# Fitting a helical minibinder to a hydrophobic surface of profilin

A hydrophobic site bordered by charges poses a double problem: a binder must cover the apolar side chains closely while leaving the polar groups either solvated or paired. The site considered here, on the actin-binding protein profilin from Rhabditida, combined aromatic and aliphatic residues from strands and helices with arginine, lysine and glutamate.

Target sequence: MSGWDAYIALLTGRSPAIKRAAIIGTDGSVWTRTADANAFRASEAELKKFAALFKDINSVPSTGADLEDVHFIVPRTEENLIFGKKDKSGFFAAKIKTAIIIAIYEGENEVTASVRTGILIVM

Starting sequence of the 80-residue minibinder: DEAEFEDDAEALEELRRAYRELIRILNREDPDPGEVIEALERFIRLFERTKDPGIKILAAFLAVAIFASADEDPREAEED

Co-folded model of the target and the binder:
């Protein structure tokens, strides 16, 4: 098992609102292995499409993104960062050199609103 | 302040500063390890000091992204 799994455990263990997370390659291949309630639920086909979004990141806000059979609105992207939202959940995604880190959060409207504020106003 | 931010504006300003440092480090080809550690410390402090639940999870995510980026083997990324 790789050290990449430790990063996922840190995210979900230290931040209860982060429910599921994964590290994938830029080709969409899954690098991390999680089990039980924290298992990432996206299909291989979905993750390949998701990873491809980083190849044309400026178009992502107009198309949105799909993870775990949920369609997220993408209000903002930065170089190497995609942020999504849907109802009481959302995601953060960051591309580093050869990997993409994805975290799905869920919470009350207060949580999702403050994440949106931080993303839209500060960054 | 050492324990908590007084309001959301202070937390947002800290997020802005930490983000600027992250971008500066990422734009360098060979970032200094001390600068990376300082950036991590800013996000960890932000995570621990803010009452805003959204800023907390964003700071946690960005800290892990810095950790993972620093741990990534440049040789593997470039040679394969």
């Amino acid at each position: 098992m790789s050290g990449w799994d430790a990063y996922i455990a840190l995210l979900t263990g230290r931040s209860p609102a982060i429910k599921r997370a994964a590290i994938i390659g830029t080709d969409g291949s899954v690098w991390t292995r999680t089990a039980d309630a924290n298992a990432f639920r996206a299909s291989e086909a979905e993750l390949k499409k998701f990873a491809a979004l980083f190849k044309d990141i400026n178009s992502v806000p107009s198309t949105g993104a799909d993870l775990e059979d949920v369609h997220f609105i993408v209000p903002r992207t930065e170089e190497n960062l995609i942020f999504g939202k849907k109802d009481k959940s959302g995601f953060f995604a960051a591309k580093i050199k050869t990997a993409i880190i994805i975290a799905i959060y869920e919470g009350e409207n207060e949580v999702t609103a403050s994440v949106r504020t931080g993303i839209l106003i500060v960054m | 302040d050492e324990a908590e931010f007084e309001d959301d504006a202070e937390a947002l300003e800290e997020l802005r500063r930490a983000y600027r440092e992250l971008i500066r480090i990422l734009n360098r080809e060979d970032p200094d390890p001390g600068e990376v550690i300082e950036a991590l410390e800013r996000f960890i402090r932000l995570f621990e000091r803010t009452k805003d639940p959204g800023i907390k999870i964003l700071a946690a995510f960005l800290a892990v992204a810095i950790f993972a980026s620093a741990d990534e083997d440049p040789r593997e990324a470039e040679e394969d």

All structures and binding effects described here were computed, and none was measured. A script chose the substitutions, and each trial was built on and compared with the current lead, the best design to that point. At the outset, the binder's third helix supplied most of the interface, assisted by its first helix and by loop residues.

## The third helix and its flanking contacts

Trial 1 changed phenylalanine 61 to tyrosine, alanine 68 to phenylalanine and glutamate 72 to lysine, and predicted affinity declined sharply. Binder Phe61 had occupied an apolar patch including target Leu11, Phe92 and Ile101. Binder Ala68 had touched target Tyr7, while Glu72, in the following loop, had hydrogen-bonded to target Lys97 and Thr98. The variant could not be placed reliably, so a buried hydroxyl, crowding and charge repulsion all remained possible causes.

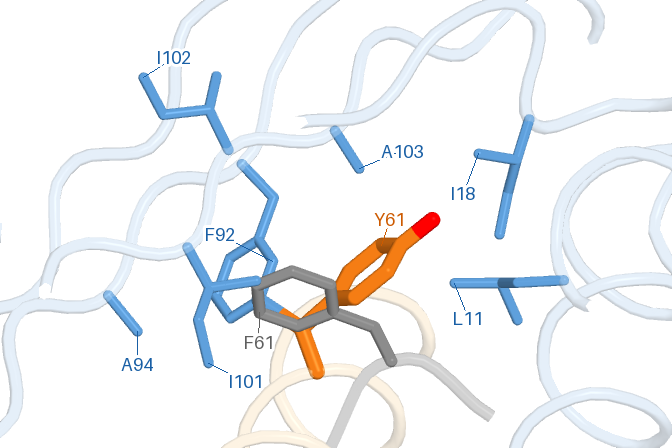
Phenylalanine 61 to tyrosine, with the old side chain gray, the new one orange, and target residues including Leu11, Phe92 and Ile101 blue. In every panel, a dashed line is a polar contact in that particular model; the text follows the consensus of the predictions, so the two can differ.

In trial 2, phenylalanine 67 to methionine and serine 69 to alanine moved predicted binding up relative to the current lead. Both third-helix positions kept their partners: Met67 retained the packing and backbone hydrogen bond with target Tyr7, and Ala69 still lay against target Ile96. Alanine may have suited that apolar neighbour better than serine, but the unchanged contacts did not explain the gain. Both substitutions were carried forward.

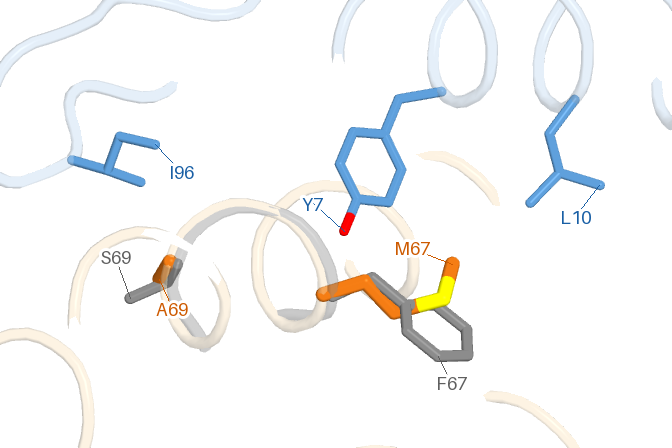
Phenylalanine 67 to methionine and serine 69 to alanine, beside target Tyr7, Leu10 and Ile96.

Trial 3, leucine 58 to methionine with alanine 69 to proline, was predicted to be a strongly affinity-reducing change. The original side chains had rested on target Phe92 and Ile96, respectively, and no dependable complex emerged after their replacement. Proline, which lacks an amide hydrogen, may have disrupted the end of the third helix, although its effect was not separated from that of methionine.

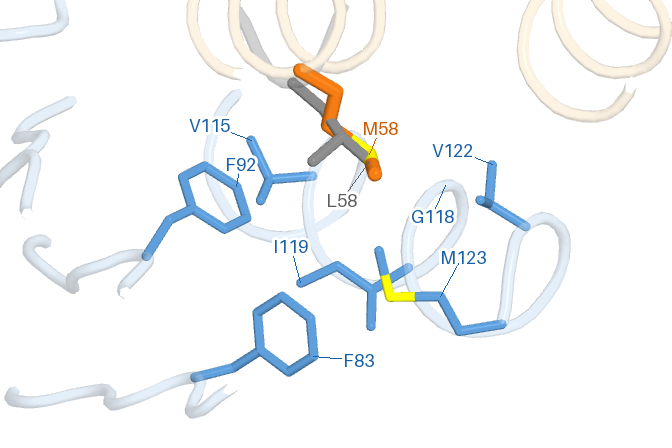
Leucine 58 to methionine, near target Phe83, Phe92 and Val115.

The computed effect of trial 4, leucine 15 to glutamate with methionine 67 to glutamine, was to reduce binding. In the binder's first helix, Leu15 had covered target Gly118 and Val122, whereas Glu15 found no lasting partner, plausibly because a carboxylate suited that apolar surface poorly. Binder Gln67 still touched target Tyr7 but lost the backbone hydrogen bond. Contacts elsewhere with target Leu81, Val115 and Ile101 also lapsed.

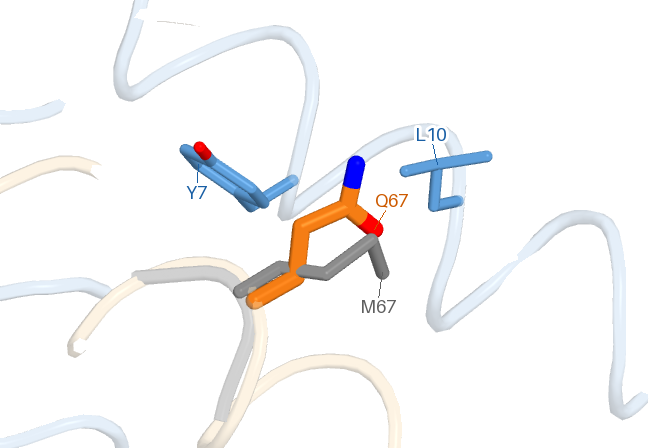
Methionine 67 to glutamine, beside target Tyr7 and Leu10.

In trial 5, the binder carrying phenylalanine 61 to valine and glutamate 72 to leucine fell far short of the current lead in predicted binding. Its position on the target was uncertain. Valine offered less bulk to the patch around target Phe92, and a leucine side chain could not reproduce the hydrogen bonds to target Lys97 and Thr98. In this background, those losses may have gone uncompensated.

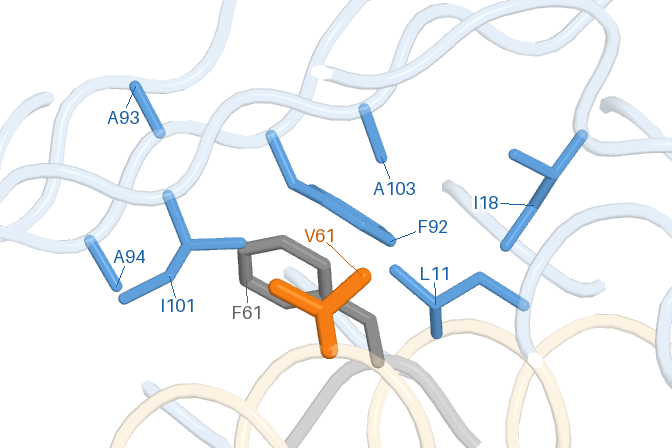
Phenylalanine 61 to valine, among target Leu11, Ile18, Phe92 and Ile101.

For the trial 6 variant, glycine 54 to isoleucine with phenylalanine 61 to valine, modelled affinity dropped steeply. Gly54, early in the binder's third helix, had formed a backbone hydrogen bond to target Ser114. A branched side chain might have obstructed so close an approach, but without a credible bound structure this could not be distinguished from reduced packing at binder position 61.

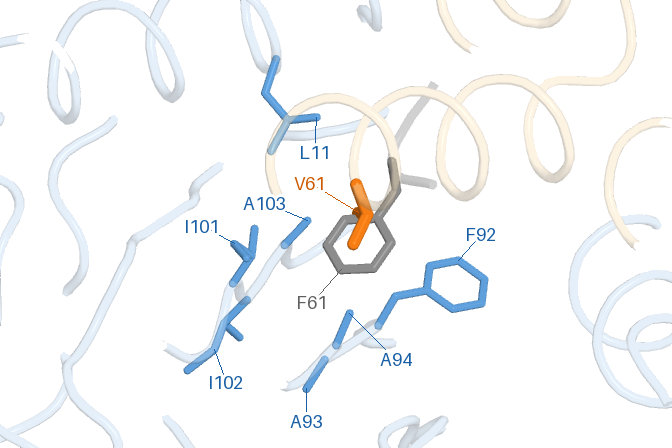
Phenylalanine 61 to valine, facing target Leu11, Phe92 and Ala94.

## The supporting helices and the central patch

Trial 7, asparagine 27 to phenylalanine with valine 64 to glycine, sent predicted binding far below that of the current lead. Asn27 of the binder's first helix had hydrogen-bonded to target Glu79, and Val64 of its third had nestled among target Tyr7, Leu10 and Leu11. No convincing arrangement was found. Phenylalanine lacked the polar amide, while glycine removed packing surface and probably made the helix less stable.

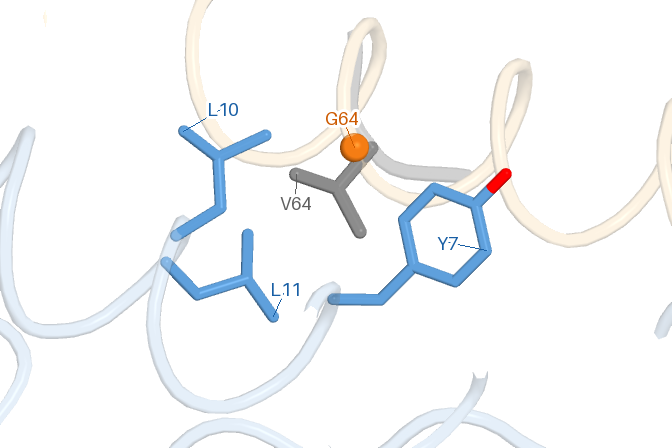
Valine 64 to glycine, beside target Tyr7, Leu10 and Leu11.

In trial 8, tyrosine 19 to aspartate with phenylalanine 47 to tyrosine was computed to be severely affinity-reducing. Binder Tyr19 had spanned target Glu78, Leu81 and Val122, whereas Phe47, in the binder's second helix, had only grazed target Arg14 and Ser15. The new geometry was unresolved, but aspartate would have replaced a broad ring with a negative charge near target Glu78, a plausible liability.

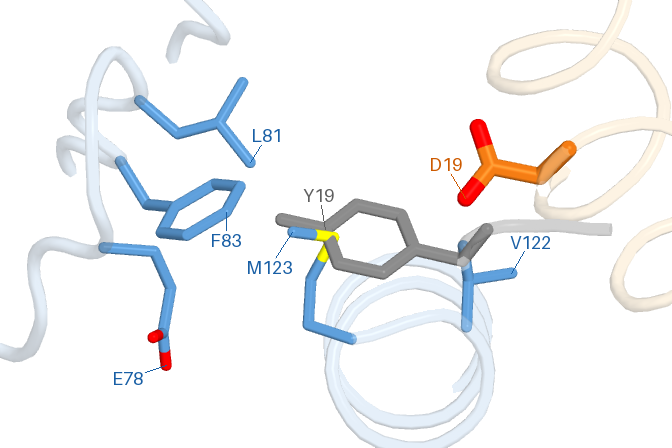
Tyrosine 19 to aspartate, near target Glu78, Leu81 and Val122.

Trial 9 combined arginine 16 to aspartate, glycine 54 to alanine and glutamate 72 to glutamine, and its predicted effect was to weaken binding greatly. Binder Arg16 had merely brushed target Ile121, while the other positions had supplied hydrogen bonds to target Ser114, Lys97 and Thr98. Even a methyl group at binder position 54 may have been awkward, although the lack of a trustworthy complex left the cause open.

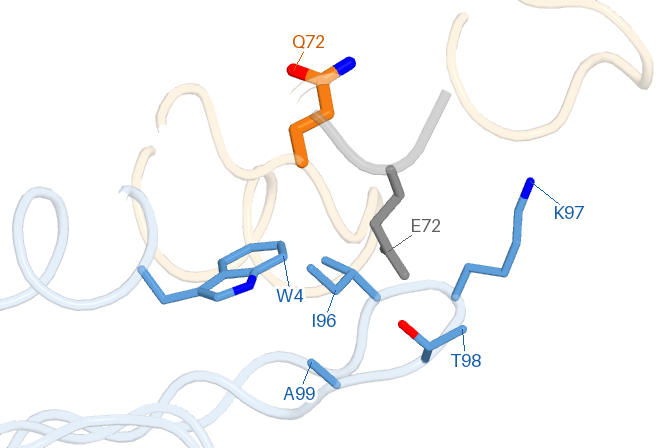
Glutamate 72 to glutamine, overlaid on the earlier design's pose, with target Trp4, Ile96, Lys97 and Thr98.

The trial 10 binder, bearing arginine 16 to glutamine, leucine 26 to isoleucine and leucine 58 to alanine, greatly underperformed the current lead in modelled binding. Binder Arg16 and Leu26 had made only glancing contacts, whereas Leu58 had pressed against target Phe92. Shortening Leu58 was therefore the readiest explanation, though a tentative one, since no binding mode was well defined.

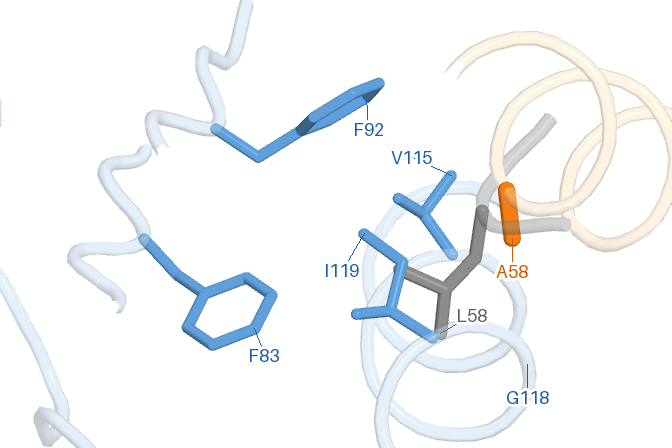
Leucine 58 to alanine, near target Phe83, Phe92 and Ile119.

With leucine 26 to methionine and glutamate 72 to alanine in trial 11, predicted affinity held roughly steady. Binder Met26 made no persistent contact. Binder Ala72 gave up the contacts with target Ile96 and Lys97 but hydrogen-bonded through its backbone to target Thr98, and binder Phe47 settled against target Arg14. The glutamate side chain thus appeared dispensable here. Neither substitution was retained.

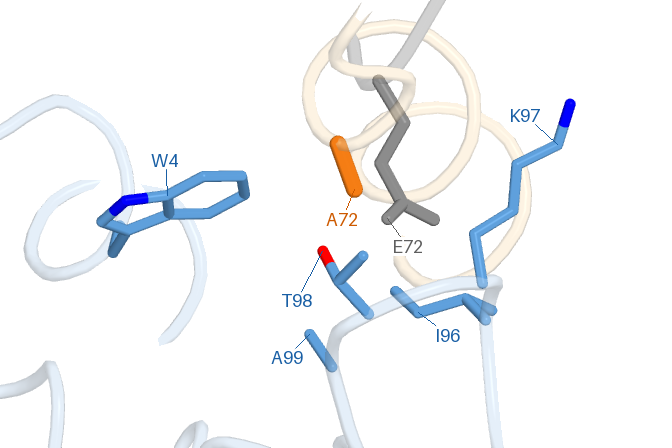
Glutamate 72 to alanine, beside target Ile96, Lys97 and Thr98.

Trial 12 introduced asparagine 27 to aspartate, glycine 54 to isoleucine and phenylalanine 61 to valine, and computed binding was far down against the current lead. As in trial 6, which shared the latter pair, the binder had no reliable placement. Aspartate also put a like charge where the binder had hydrogen-bonded to target Glu79, but any additional penalty could not be discerned.

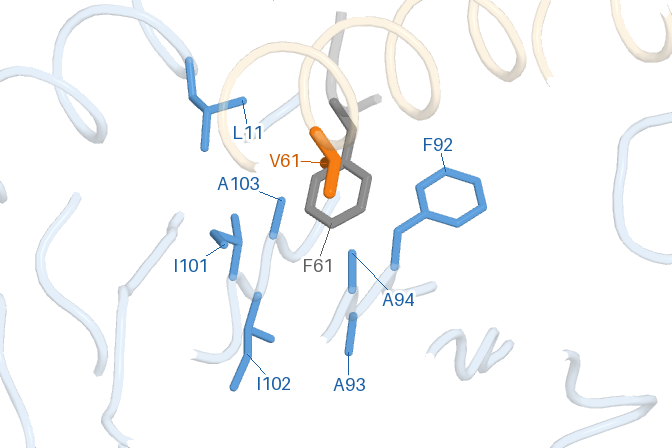
Phenylalanine 61 to valine, with target Leu11, Phe92, Ile101 and Ala103.

## The polar rim and the apolar face

Trial 13, alanine 9 to arginine with isoleucine 44 to glutamate, was predicted to be an affinity-enhancing change. Neither original residue had engaged the target consistently, and binder Arg9 did not do so either. Glu44, in the binder's second helix, formed a salt bridge with target Arg14, against which binder Phe47 and Ala60 now also packed. Binder Phe61 additionally reached target Ile102. Pairing the arginine's charge while covering its side chain offered a reasonable explanation, although Glu44 was not tested alone. Both substitutions entered the current lead.

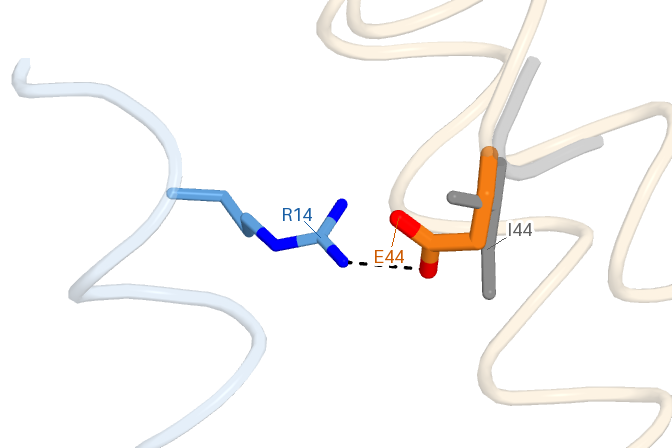
Isoleucine 44 to glutamate, beside target Arg14.

In trial 14, the joint effect of phenylalanine 61 to valine, alanine 68 to valine and glutamate 72 to leucine was to boost predicted binding greatly. Binder Val61 kept only target Leu11 and Phe92 as partners, and binder Leu72 had no stable contact. Binder Val68, however, extended beyond target Tyr7 and Ile101 to Trp4 and Ile96. The binder shifted: its Leu12 met target Thr117, its Ile23 met target Asn80, and its Tyr19 hydrogen-bonded to target Glu78 while leaving Leu81. Binder Asn27 lost its hydrogen bonds to target Glu79 and Asn80.

All three substitutions were kept. Val61 and Leu72 had fared poorly in trial 5, but were now accompanied by Val68, Arg9 and Glu44. Less bulk at position 61 and more at 68, two turns along the same helical face, may have seated the helix better, though the altered background could also have contributed.

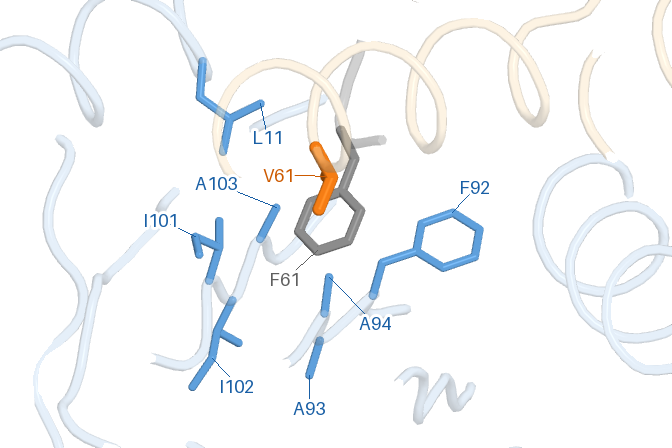
Phenylalanine 61 to valine, near target Leu11, Phe92, Ala94 and Ile101.

Carrying isoleucine 57 to alanine and aspartate 71 to arginine, the trial 15 binder trailed the current lead by a wide margin in predicted binding. Binder Ala57 still touched target Phe92 and Tyr105 but no longer reached Ile18 or Glu110, which suggested an underfilled interface. Binder Arg71 lost the aspartate's faint contact with target Trp4 and Tyr7. The salt bridge from binder Asp52 to target Arg116 also disappeared, as did the packing of binder Leu12 and Ala60 against target Thr117 and Arg14, respectively.

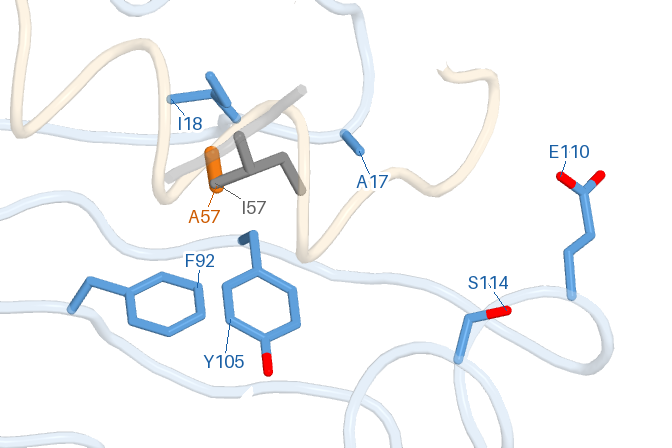
Isoleucine 57 to alanine, among target Ile18, Phe92, Tyr105 and Glu110.

For glycine 54 to asparagine with leucine 58 to glutamate, in trial 16, computed affinity fell substantially. Binder Asn54 leaned on target Ala113, which glycine had only skimmed. Binder Glu58 left target Leu81 and Thr117 and lay against Phe83 and Phe92, probably a costly environment for a charge. The binder moved, gaining packing elsewhere on target Leu81, Phe92 and Ile96, but its Leu15 and Arg16 parted from target Ile121, and Arg16 lost its hydrogen bond to the backbone of target Met123. The substitutions were discarded.

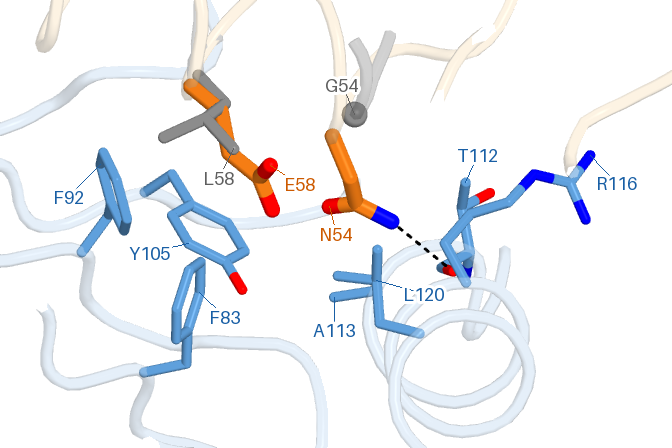
Leucine 58 to glutamate and glycine 54 to asparagine, near target Phe83, Phe92 and Ala113.

## The interface as a whole

The best design was that of trial 14, which incorporated the substitutions of trials 2 and 13. It was predicted to bind far better than the starting design, and its interface was modelled with confidence.

Final sequence: DEAEFEDDREALEELRRAYRELIRILNREDPDPGEVIEALERFERLFERTKDPGIKILAAVLAVAIMVAADLDPREAEED

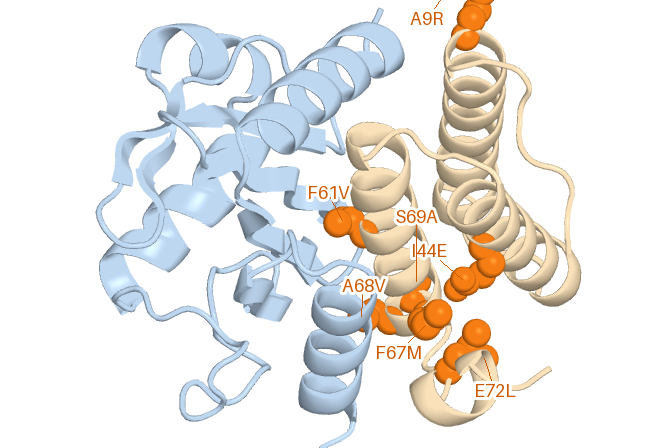
The final complex, with the target pale blue, the binder pale orange and side chains that differ from the start as orange spheres.

The predictions favored a continuous apolar face on the binder's third helix: large aliphatic residues at 57 and 58 against target Phe92, compact valines at 61, 64 and 68 across target Leu11, Tyr7, Ile101 and Trp4, and methionine at 67 with alanine at 69. Valine at 61 was favored only in the design that also contained Val68, Arg9 and Glu44. Around this face, the preferred model paired the acidic binder residues Glu44 and Asp52 with target Arg14 and Arg116, and laid binder Leu15 and Tyr19 over target Ile121, with the tyrosine also hydrogen-bonding to target Glu78. Binder position 72 needed no polar side chain.

The predictions disfavored binders with acidic residues at 15, 19 or 58, truncated side chains at 57, 58 or 64, proline at 69, or any tested replacement of Gly54. Because every trial combined substitutions, these preferences applied most securely to combinations, with side-chain volume balanced along the helix and complementary charges placed at the rim.